# Antibody mutations against a BolA family regulator

A glutamate, with a negative side chain well suited to accepting hydrogen bonds, stood on a target helix between an isoleucine and a glutamine, just before a histidine-proline loop. The target was a BolA family transcriptional regulator from Pseudomonadota, and the binder was an antibody Fv.

Target sequence: MTVSLQDNIKKRLIEQFHPESLTVTDDSHRHRGHPGAQSGGHFSIHIVSHAFTNKTLIERHRMIYSALSEWMNTGIHALQIHATTPDEKKDVARRRW

Starting design: VH: QVQLVQSGAEVKKPGASVKVSCRASGYTITRDTVHWVRQAPGQGLEWMGWSNARLDATNYTQKFQGRVTLTTDTSINTAYMELSRLRPDDTAVYYCARRSSRYPGRKPFDPWGQGTLVTVSS VL: QSVLTQPPSASGSPGQSVTISCTGTSNDIGGNNYVSWYQHHPGKAPKLMIYEVSKRPSGVPDRFSGSKSGNTASLTVSGLQAEDEADYYCNSYTISSSYVFGGGTKLTVL

In silico complex, binder last:
């Protein structure tokens, strides 16, 4: 049975971070028309997890890159990462501007 | 007061399927990942896989891919494990267990169900 | 083999201390702090005794303690009591995002 890289990324992030929400989007089709771009996939990750508590944005990105390290040389070309804690998500959602 | 209650023991013939239920009380089953672990007679615990209904995701060890189906009925707060093409060496006690999101970055199994004995014999 | 190594048995007299080892690799025990221990009395649900190497959930007596060094985790049961007679399993998260149990240790109280 063939499991897509997108599915593998999703499973890995669920197992390592036990997120309250997770979206993994394969954005590769949006970049296929770029000259010379024939390397691996482009993925967008939106993840909400308590595992990011007291972690800087740089630390959160490193945690995610480390979790996906198996594919960083072969299947993943670029990652766009939005990593927050549940408290940060709730605070943003409750504020009115 | 969190509890997982499993369906009763089953006796099956080789080639049949079994579906074990795991009903959660004290929490909403979509909140956390449900894991399945089995223990064959005289052997240790063997992790089979997990399901997360909130995130619509499952994962299995390679040993069980193609034979195991993990589903959840959220209306009755119940997770299911179905194992097909049963063999005599699938005789085991099957457990469900919760992996709680209340422990960020932690991966303990708490609580466990009481277990379901599945006997596969001719 | 994806099994953490535990001694198959251990024993002690009431009031003594017993330590159960759980040896893996840098890809599991040595690579993270997500080690847990489960007590299993036959016919009952397994019970979480230790998580994150050394933390006890509420309701677990402080005579149960955990530690690790390098690729080996340890569960110590001090003040051994008859009800501690059970099977004990370690568990670790792995670098490949799976979960691996030890082979189990049957603890006998003499």
């Amino acid at each position: 049975m063939t499991v897509s890289l997108q599915d593998n990324i999703k499973k890995r992030l669920i197992e390592q971070f036990h997120p309250e929400s997770l979206t993994v989007t394969d954005d590769s089709h949006r970049h296929r028309g770029h000259p010379g771009a024939q390397s691996g996939g482009h993925f967008s990750i939106h993840i909400v997890s308590h595992a990011f508590t007291n972690k800087t944005l740089i630390e959160r990105h490193r945690m995610i890159y480390s979790a996906l390290s198996e594919w960083m040389n072969t299947g993943i070309h670029a990652l766009q990462i939005h990593a927050t804690t549940p408290d940060e998500k709730k605070d943003v959602a409750r504020r009115r501007w | 007061q969190v509890q997982l209650v499993q369906s009763g023991a089953e006796v099956k013939k080789p080639g049949a399927s079994v579906k074990v239920s795991c009903r959660a009380s004290g929490y909403t089953i979509t909140r956390d990942t449900v894991h399945w672990v089995r223990q064959a007679p005289g052997q240790g615990l063997e992790w089979m896989g997990w399901s997360n209904a909130r995130l619509d995701a499952t994962n299995y060890t390679q040993k069980f891919q193609g034979r195991v189906t993990l589903t959840t009925d959220t209306s009755i707060n119940t997770a299911y494990m179905e194992l097909s093409r049963l063999r005599p060496d699938d005789t085991a006690v099957y457990y469900c267990a919760r992996r709680s999101s209340r422990y960020p970055g932690r991966k303990p199994f708490d609580p466990w169900g009481q277990g379901t004995l599945v006997t596969v014999s001719s | 083999q994806s099994v953490l190594t535990q001694p198959p048995s251990a024993s002690g007299s009431p009031g003594q201390s017993v330590t159960i080892s759980c040896t893996g690799t840098s890809n599991d025990i040595g690579g993270n702090n997500y080690v847990s221990w489960y007590q299993h009395h036959p016919g009952k649900a397994p019970k979480l005794m230790i998580y994150e190497v050394s933390k006890r959930p509420s309701g677990v007596p402080d005579r149960f303690s955990g530690s690790k060094s390098g690729n080996t985790a340890s569960l110590t049961v001090s003040g051994l009591q008859a009800e501690d007679e059970a099977d004990y399993y370690c568990n670790s998260y792995t670098i490949s995002s799976s979960y691996v149990f030890g082979g189990g240790t049957k603890l006998t109280v003499l």

All structures and outcomes were computed, and none was measured by experiment. Numbering runs sequentially along each chain, and residues without a heavy-chain or light-chain label belong to the target. Each candidate was compared with the working design, initially the starting antibody, which could not be placed reliably on the target.

## Heavy-chain R99H and light-chain Y93S

With heavy-chain R99H and light-chain Y93S, the predicted interaction was essentially unaffected. CDR-H3 gave up an arginine and CDR-L3 an aromatic ring, but the placement stayed uncertain and neither mutation was kept.

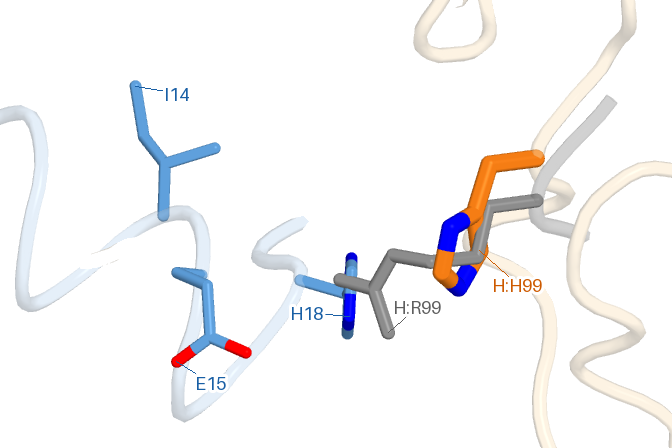
Heavy-chain R99H is shown with I14, E15 and H18, with the old side chain gray, the new one orange and target residues blue. Each close-up shows one of several predicted models, with close polar atoms joined by dashes; some don't hold up in repeat predictions, and the text doesn't count them.

## Heavy-chain A57M/N59E

For heavy-chain A57M/N59E, the prediction was reduced binding. The pair added bulk and negative charge to CDR-H2, but without a trustworthy pose no contact could explain the decline. It was dropped.

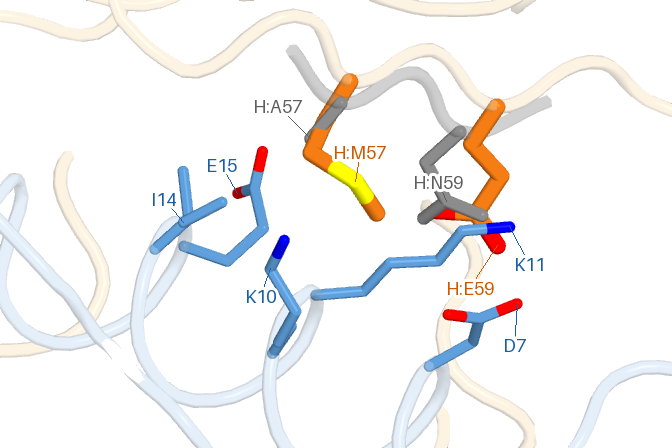
Heavy-chain A57M/N59E is shown with D7, K10, K11, I14 and E15.

## Heavy-chain D32A/R99Q

Heavy-chain D32A/R99Q modified the binder next, and its predicted affinity fell. CDR-H1 and CDR-H3 each lost a charge. The binding mode remained unresolved, and the starting design stood.

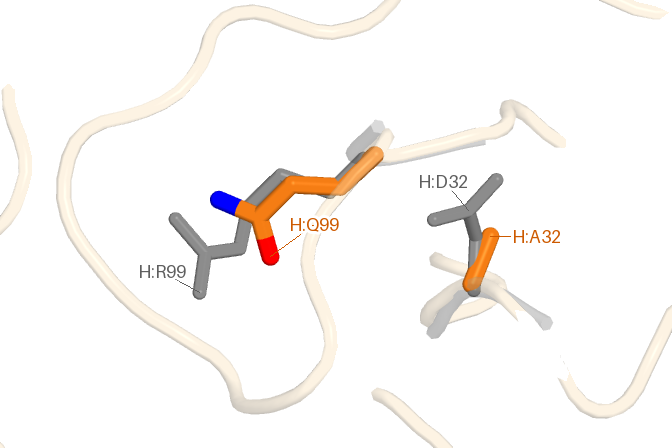
Heavy-chain D32A/R99Q is shown with the old binder laid onto the new pose and no target residue close enough to draw.

## Heavy-chain R54F and light-chain Y93W

The modelled interaction suffered with heavy-chain R54F and light-chain Y93W. Larger aromatic surfaces in CDR-H2 and CDR-L3 brought no dependable pose, leaving the cause unclear. Both mutations were discarded.

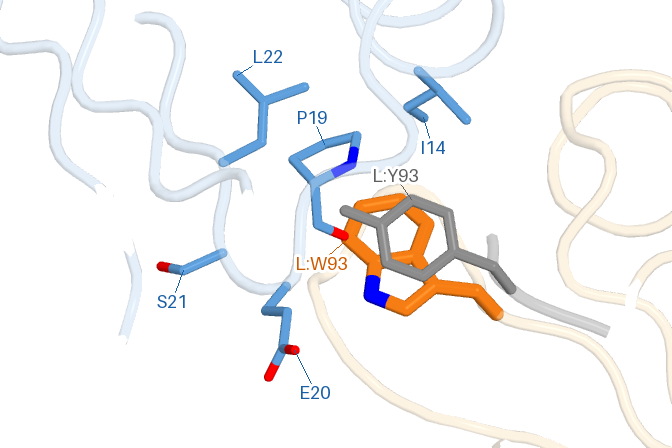
Light-chain Y93W is shown with I14, P19, E20, S21 and L22, with the old binder laid onto the new pose.

## Heavy-chain Y103N

Heavy-chain Y103N was predicted to enhance binding. A credible pose emerged, although the new CDR-H3 asparagine made no persistent target contact. Removing the bulky ring may have let the loop settle. This candidate became the working design.

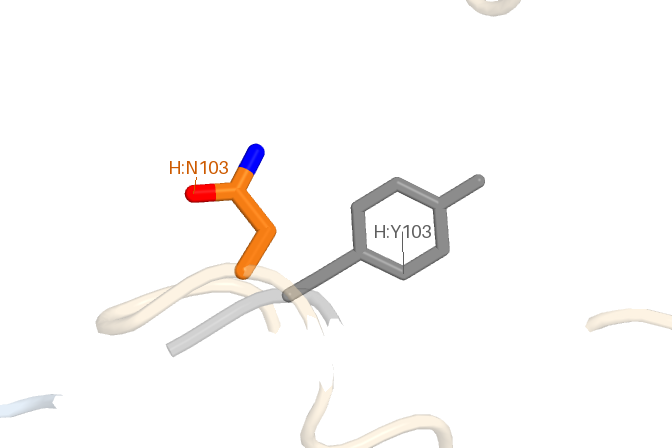
Heavy-chain Y103N is shown with no target residue close enough to draw.

## Heavy-chain T30S

Through heavy-chain T30S, CDR-H1 lost a methyl group, and predicted affinity held steady. Neither side chain engaged the target consistently. Elsewhere, light-chain Y93 gained a hydrogen bond to Q16, but the working design stayed unchanged.

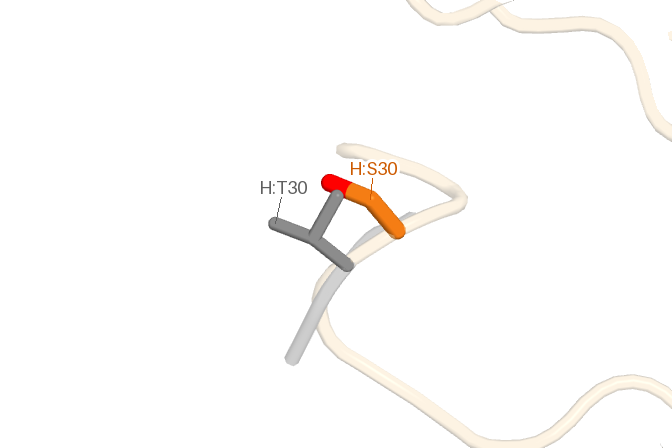
Heavy-chain T30S is shown with no target residue in range.

## Heavy-chain R106S/P108V

The computed interaction benefited from heavy-chain R106S/P108V. The arginine had only grazed H18, and neither the proline nor the two replacements held a lasting target contact. Light-chain Y93 gained a hydrogen bond to Q16, and light-chain S97 settled against R12, while light-chain I95 lost its backbone hydrogen bond to R12.

Shedding a long, charged side chain and a rigid proline may have reshaped CDR-H3 and shifted the fit. Both mutations were carried forward.

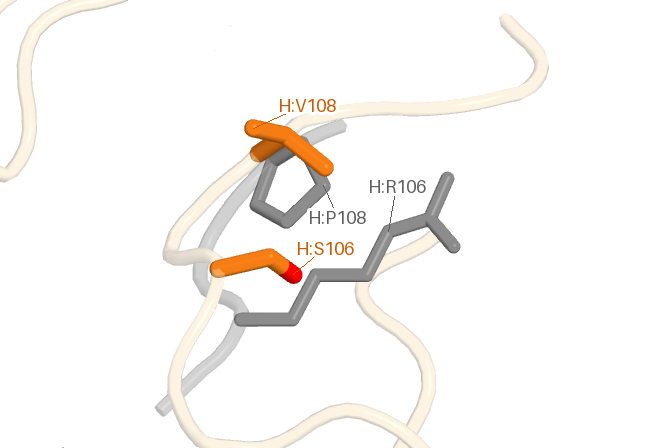
Heavy-chain R106S/P108V is shown with no target residue near enough to appear.

## Heavy-chain L55D

For heavy-chain L55D, the prediction was sharply reduced binding. This CDR-H2 leucine had rested against I14 and P19 while its backbone hydrogen-bonded to K10. With aspartate, the pose became unreliable. A short, charged side chain was probably a poor match for that nonpolar patch, since burying a carboxylate costs it its surrounding water. Leucine stayed.

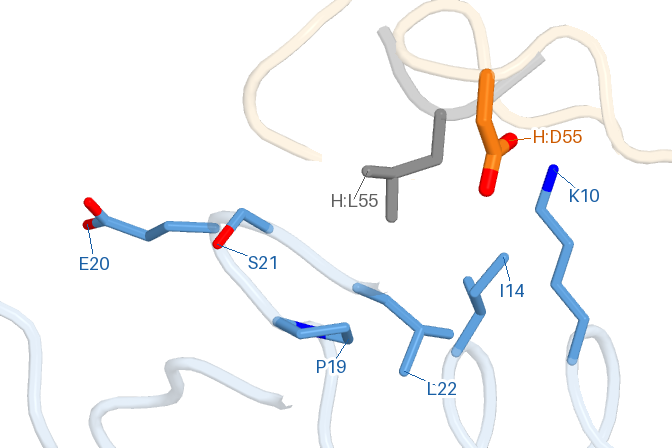
Heavy-chain L55D is laid onto the earlier pose, beside K10, I14, P19, E20, S21 and L22.

## Heavy-chain T30S and light-chain Y99W

Heavy-chain T30S returned alongside light-chain Y99W, and predicted affinity rose greatly. The serine again made no stable contact. In CDR-L3, tyrosine had both hydrogen-bonded to E15 and lain against it, whereas tryptophan kept only the packing. Elsewhere, heavy-chain N59 gained a hydrogen bond to E15, the backbone of heavy-chain T33 bonded to H18, and heavy-chain K107 came to rest on Q16.

The broader ring may have seated the glutamate better. However, the serine had been tested alone only in an earlier background, so the credit stayed with the pair. Both joined the working design.

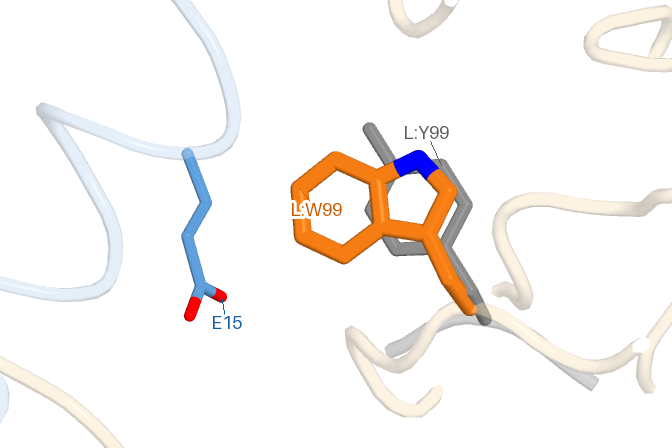
Light-chain Y99W is shown with E15.

## Heavy-chain R99Y/K107T

The predicted interaction suffered badly with heavy-chain R99Y/K107T. In CDR-H3, the arginine had hydrogen-bonded to the E15 backbone and leaned on H18, while the lysine had bonded to the Q16 backbone and packed against that residue. The candidate could no longer be placed reliably.

Long, positive side chains suit the exposed carbonyls near a helix end, and the replacements probably could not reach them in the same way. The pair was rejected, with neither mutation singled out.

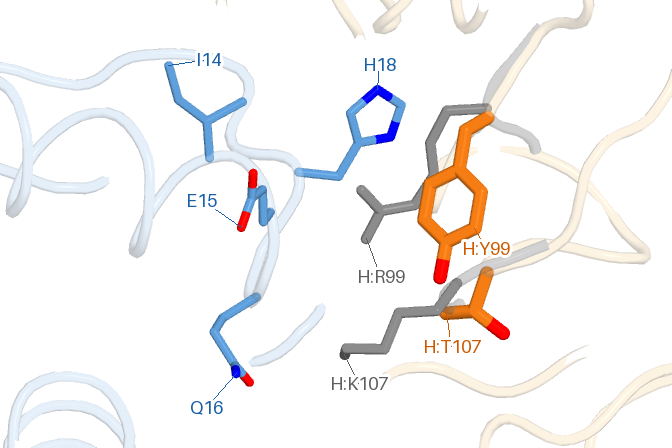
Heavy-chain R99Y/K107T is laid onto the earlier pose, beside I14, E15, Q16 and H18.

## Heavy-chain L55I/P104A

Heavy-chain L55I/P104A was predicted to reduce binding severely. The leucine had covered I14, P19 and S21 and kept its backbone bond to K10, while the CDR-H3 proline had rested on H50. No dependable pose survived.

Isoleucine is also nonpolar but branches closer to the backbone, so shape may have mattered. Equally, alanine may have loosened the loop and given up the H50 contact. Neither was kept.

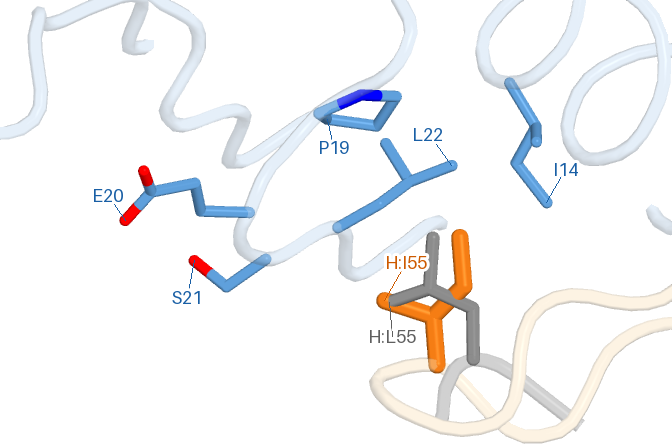
Heavy-chain L55I is shown with I14, P19, E20, S21 and L22.

## Heavy-chain T33E and light-chain Y93N

Heavy-chain T33E and light-chain Y93N modified the binder together, and its expected affinity held steady. The threonine's backbone bond to H18 gave way to a glutamate that merely brushed I14 and H18. The tyrosine had bonded to E15 and packed against E15 and Q16, whereas asparagine bonded to Q16.

Heavy-chain D32 left H18, light-chain S97 lost a bond to R12, and heavy-chain K107 moved its bond off the Q16 backbone to the side chain. Light-chain I95 gained packing against R12 and A67. Gains and losses apparently balanced, and the working design remained.

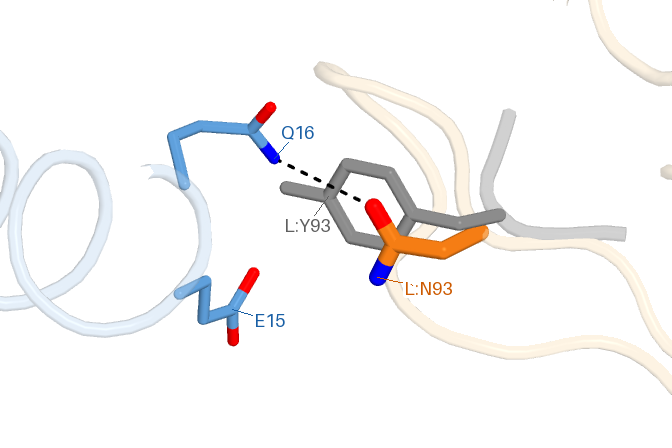
Light-chain Y93N is shown with E15 and Q16.

## Light-chain Y93E/W99Y

The modelled interaction suffered with light-chain Y93E/W99Y. The new glutamate formed a salt bridge with R12 but sat close to the negative E15, where tyrosine had offered a hydrogen bond. The restored light-chain Y99 bonded to E15 and packed against it. Heavy-chain R54 lost its bond to the P19 backbone, and heavy-chain K107 again switched to the Q16 side chain.

Charge repulsion, the loss of tryptophan, or both may have outweighed the new bonds. The pair was dropped.

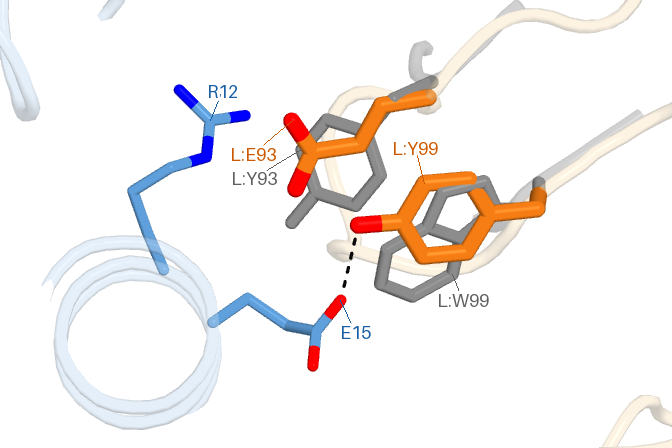
Light-chain Y93E/W99Y is shown with R12 and E15, with the old binder laid onto the new pose.

## Heavy-chain D32I and light-chain Y93K

For heavy-chain D32I with light-chain Y93K, the prediction was much weaker binding. Isoleucine did not keep the aspartate's contact with H18, and heavy-chain T33 lost its backbone bond there. Lysine, despite its complementary charge, gave up the tyrosine's hold on E15 and only skimmed Q16.

Heavy-chain R31 and R54 gained salt bridges with E20, which apparently could not make up for the losses at E15 and H18. Both mutations were discarded.

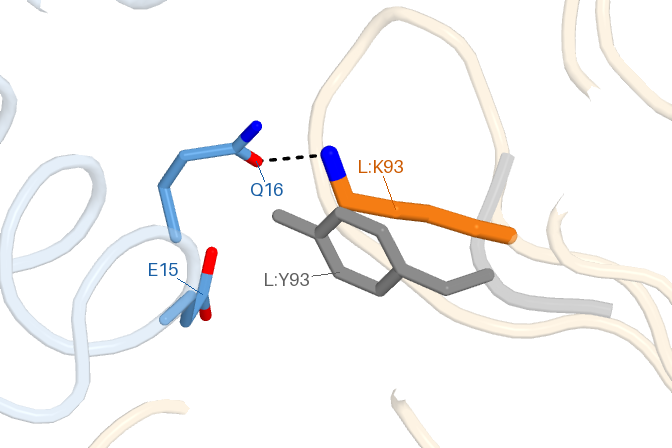
Light-chain Y93K is shown with E15 and Q16.

## Light-chain Y34G/S98A

Light-chain Y34G/S98A trimmed two side chains, and predicted affinity rose. The CDR-L1 position had no regular target contact before or after, while the new CDR-L3 alanine just reached E15. Light-chain I95 gained packing against R12. Meanwhile, heavy-chain R54 lost its bond to the P19 backbone, light-chain S97 lost its bond to R12, and light-chain Y93 stopped packing on Q16.

These contacts did not readily explain the gain. Both mutations were kept.

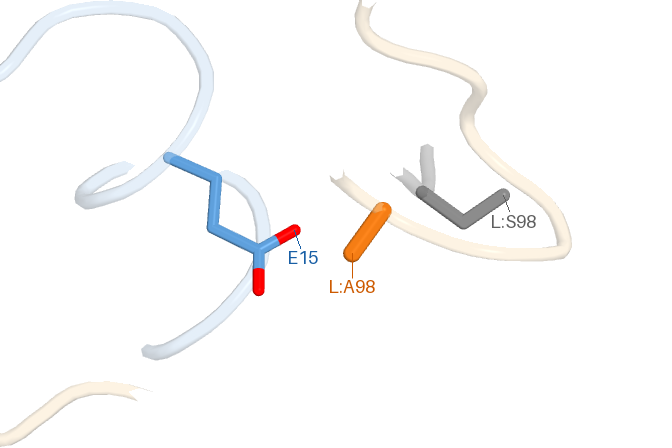
Light-chain Y34G/S98A is shown with E15 in a close-up of the alanine substitution.

## The final design and what the target favored

The best design carried heavy-chain T30S/Y103N/R106S/P108V and light-chain Y34G/S98A/Y99W. It had a confidently modelled interface and was predicted to bind far better than the start.

Final design: VH: QVQLVQSGAEVKKPGASVKVSCRASGYTISRDTVHWVRQAPGQGLEWMGWSNARLDATNYTQKFQGRVTLTTDTSINTAYMELSRLRPDDTAVYYCARRSSRNPGSKVFDPWGQGTLVTVSS VL: QSVLTQPPSASGSPGQSVTISCTGTSNDIGGNNGVSWYQHHPGKAPKLMIYEVSKRPSGVPDRFSGSKSGNTASLTVSGLQAEDEADYYCNSYTISSAWVFGGGTKLTVL

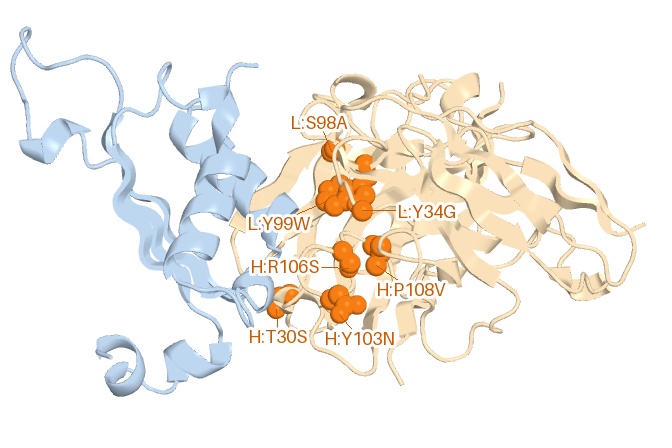
The final complex is shown with the target pale blue, the binder pale orange and the mutated side chains as orange spheres.

The predictions favored surrounding E15 with aromatic surfaces and neutral hydrogen-bond donors. Heavy-chain W50 and N59 and light-chain Y93 bonded to it, while light-chain W99 lay against it. At the helix end, they favored long, positive side chains: heavy-chain R99 reached the E15 backbone and H18, and heavy-chain K107 rested on Q16.

The nonpolar patch at I14 and P19 suited leucine at heavy-chain position 55. Around it, heavy-chain D32 and T33 held H18, heavy-chain R54 bonded to the E20 backbone, heavy-chain P104 met H50 and A51, and light-chain I95 packed against R12. Away from direct contact, several favored candidates carried smaller loop residues.

The clearest thing to avoid was aspartate at heavy-chain position 55. Less certainly, because the mutations came in pairs, the predictions argued against either charge at light-chain position 93, against replacing the basic CDR-H3 residues that met the helix end, and against trading contacts at E15 and H18 for peripheral salt bridges.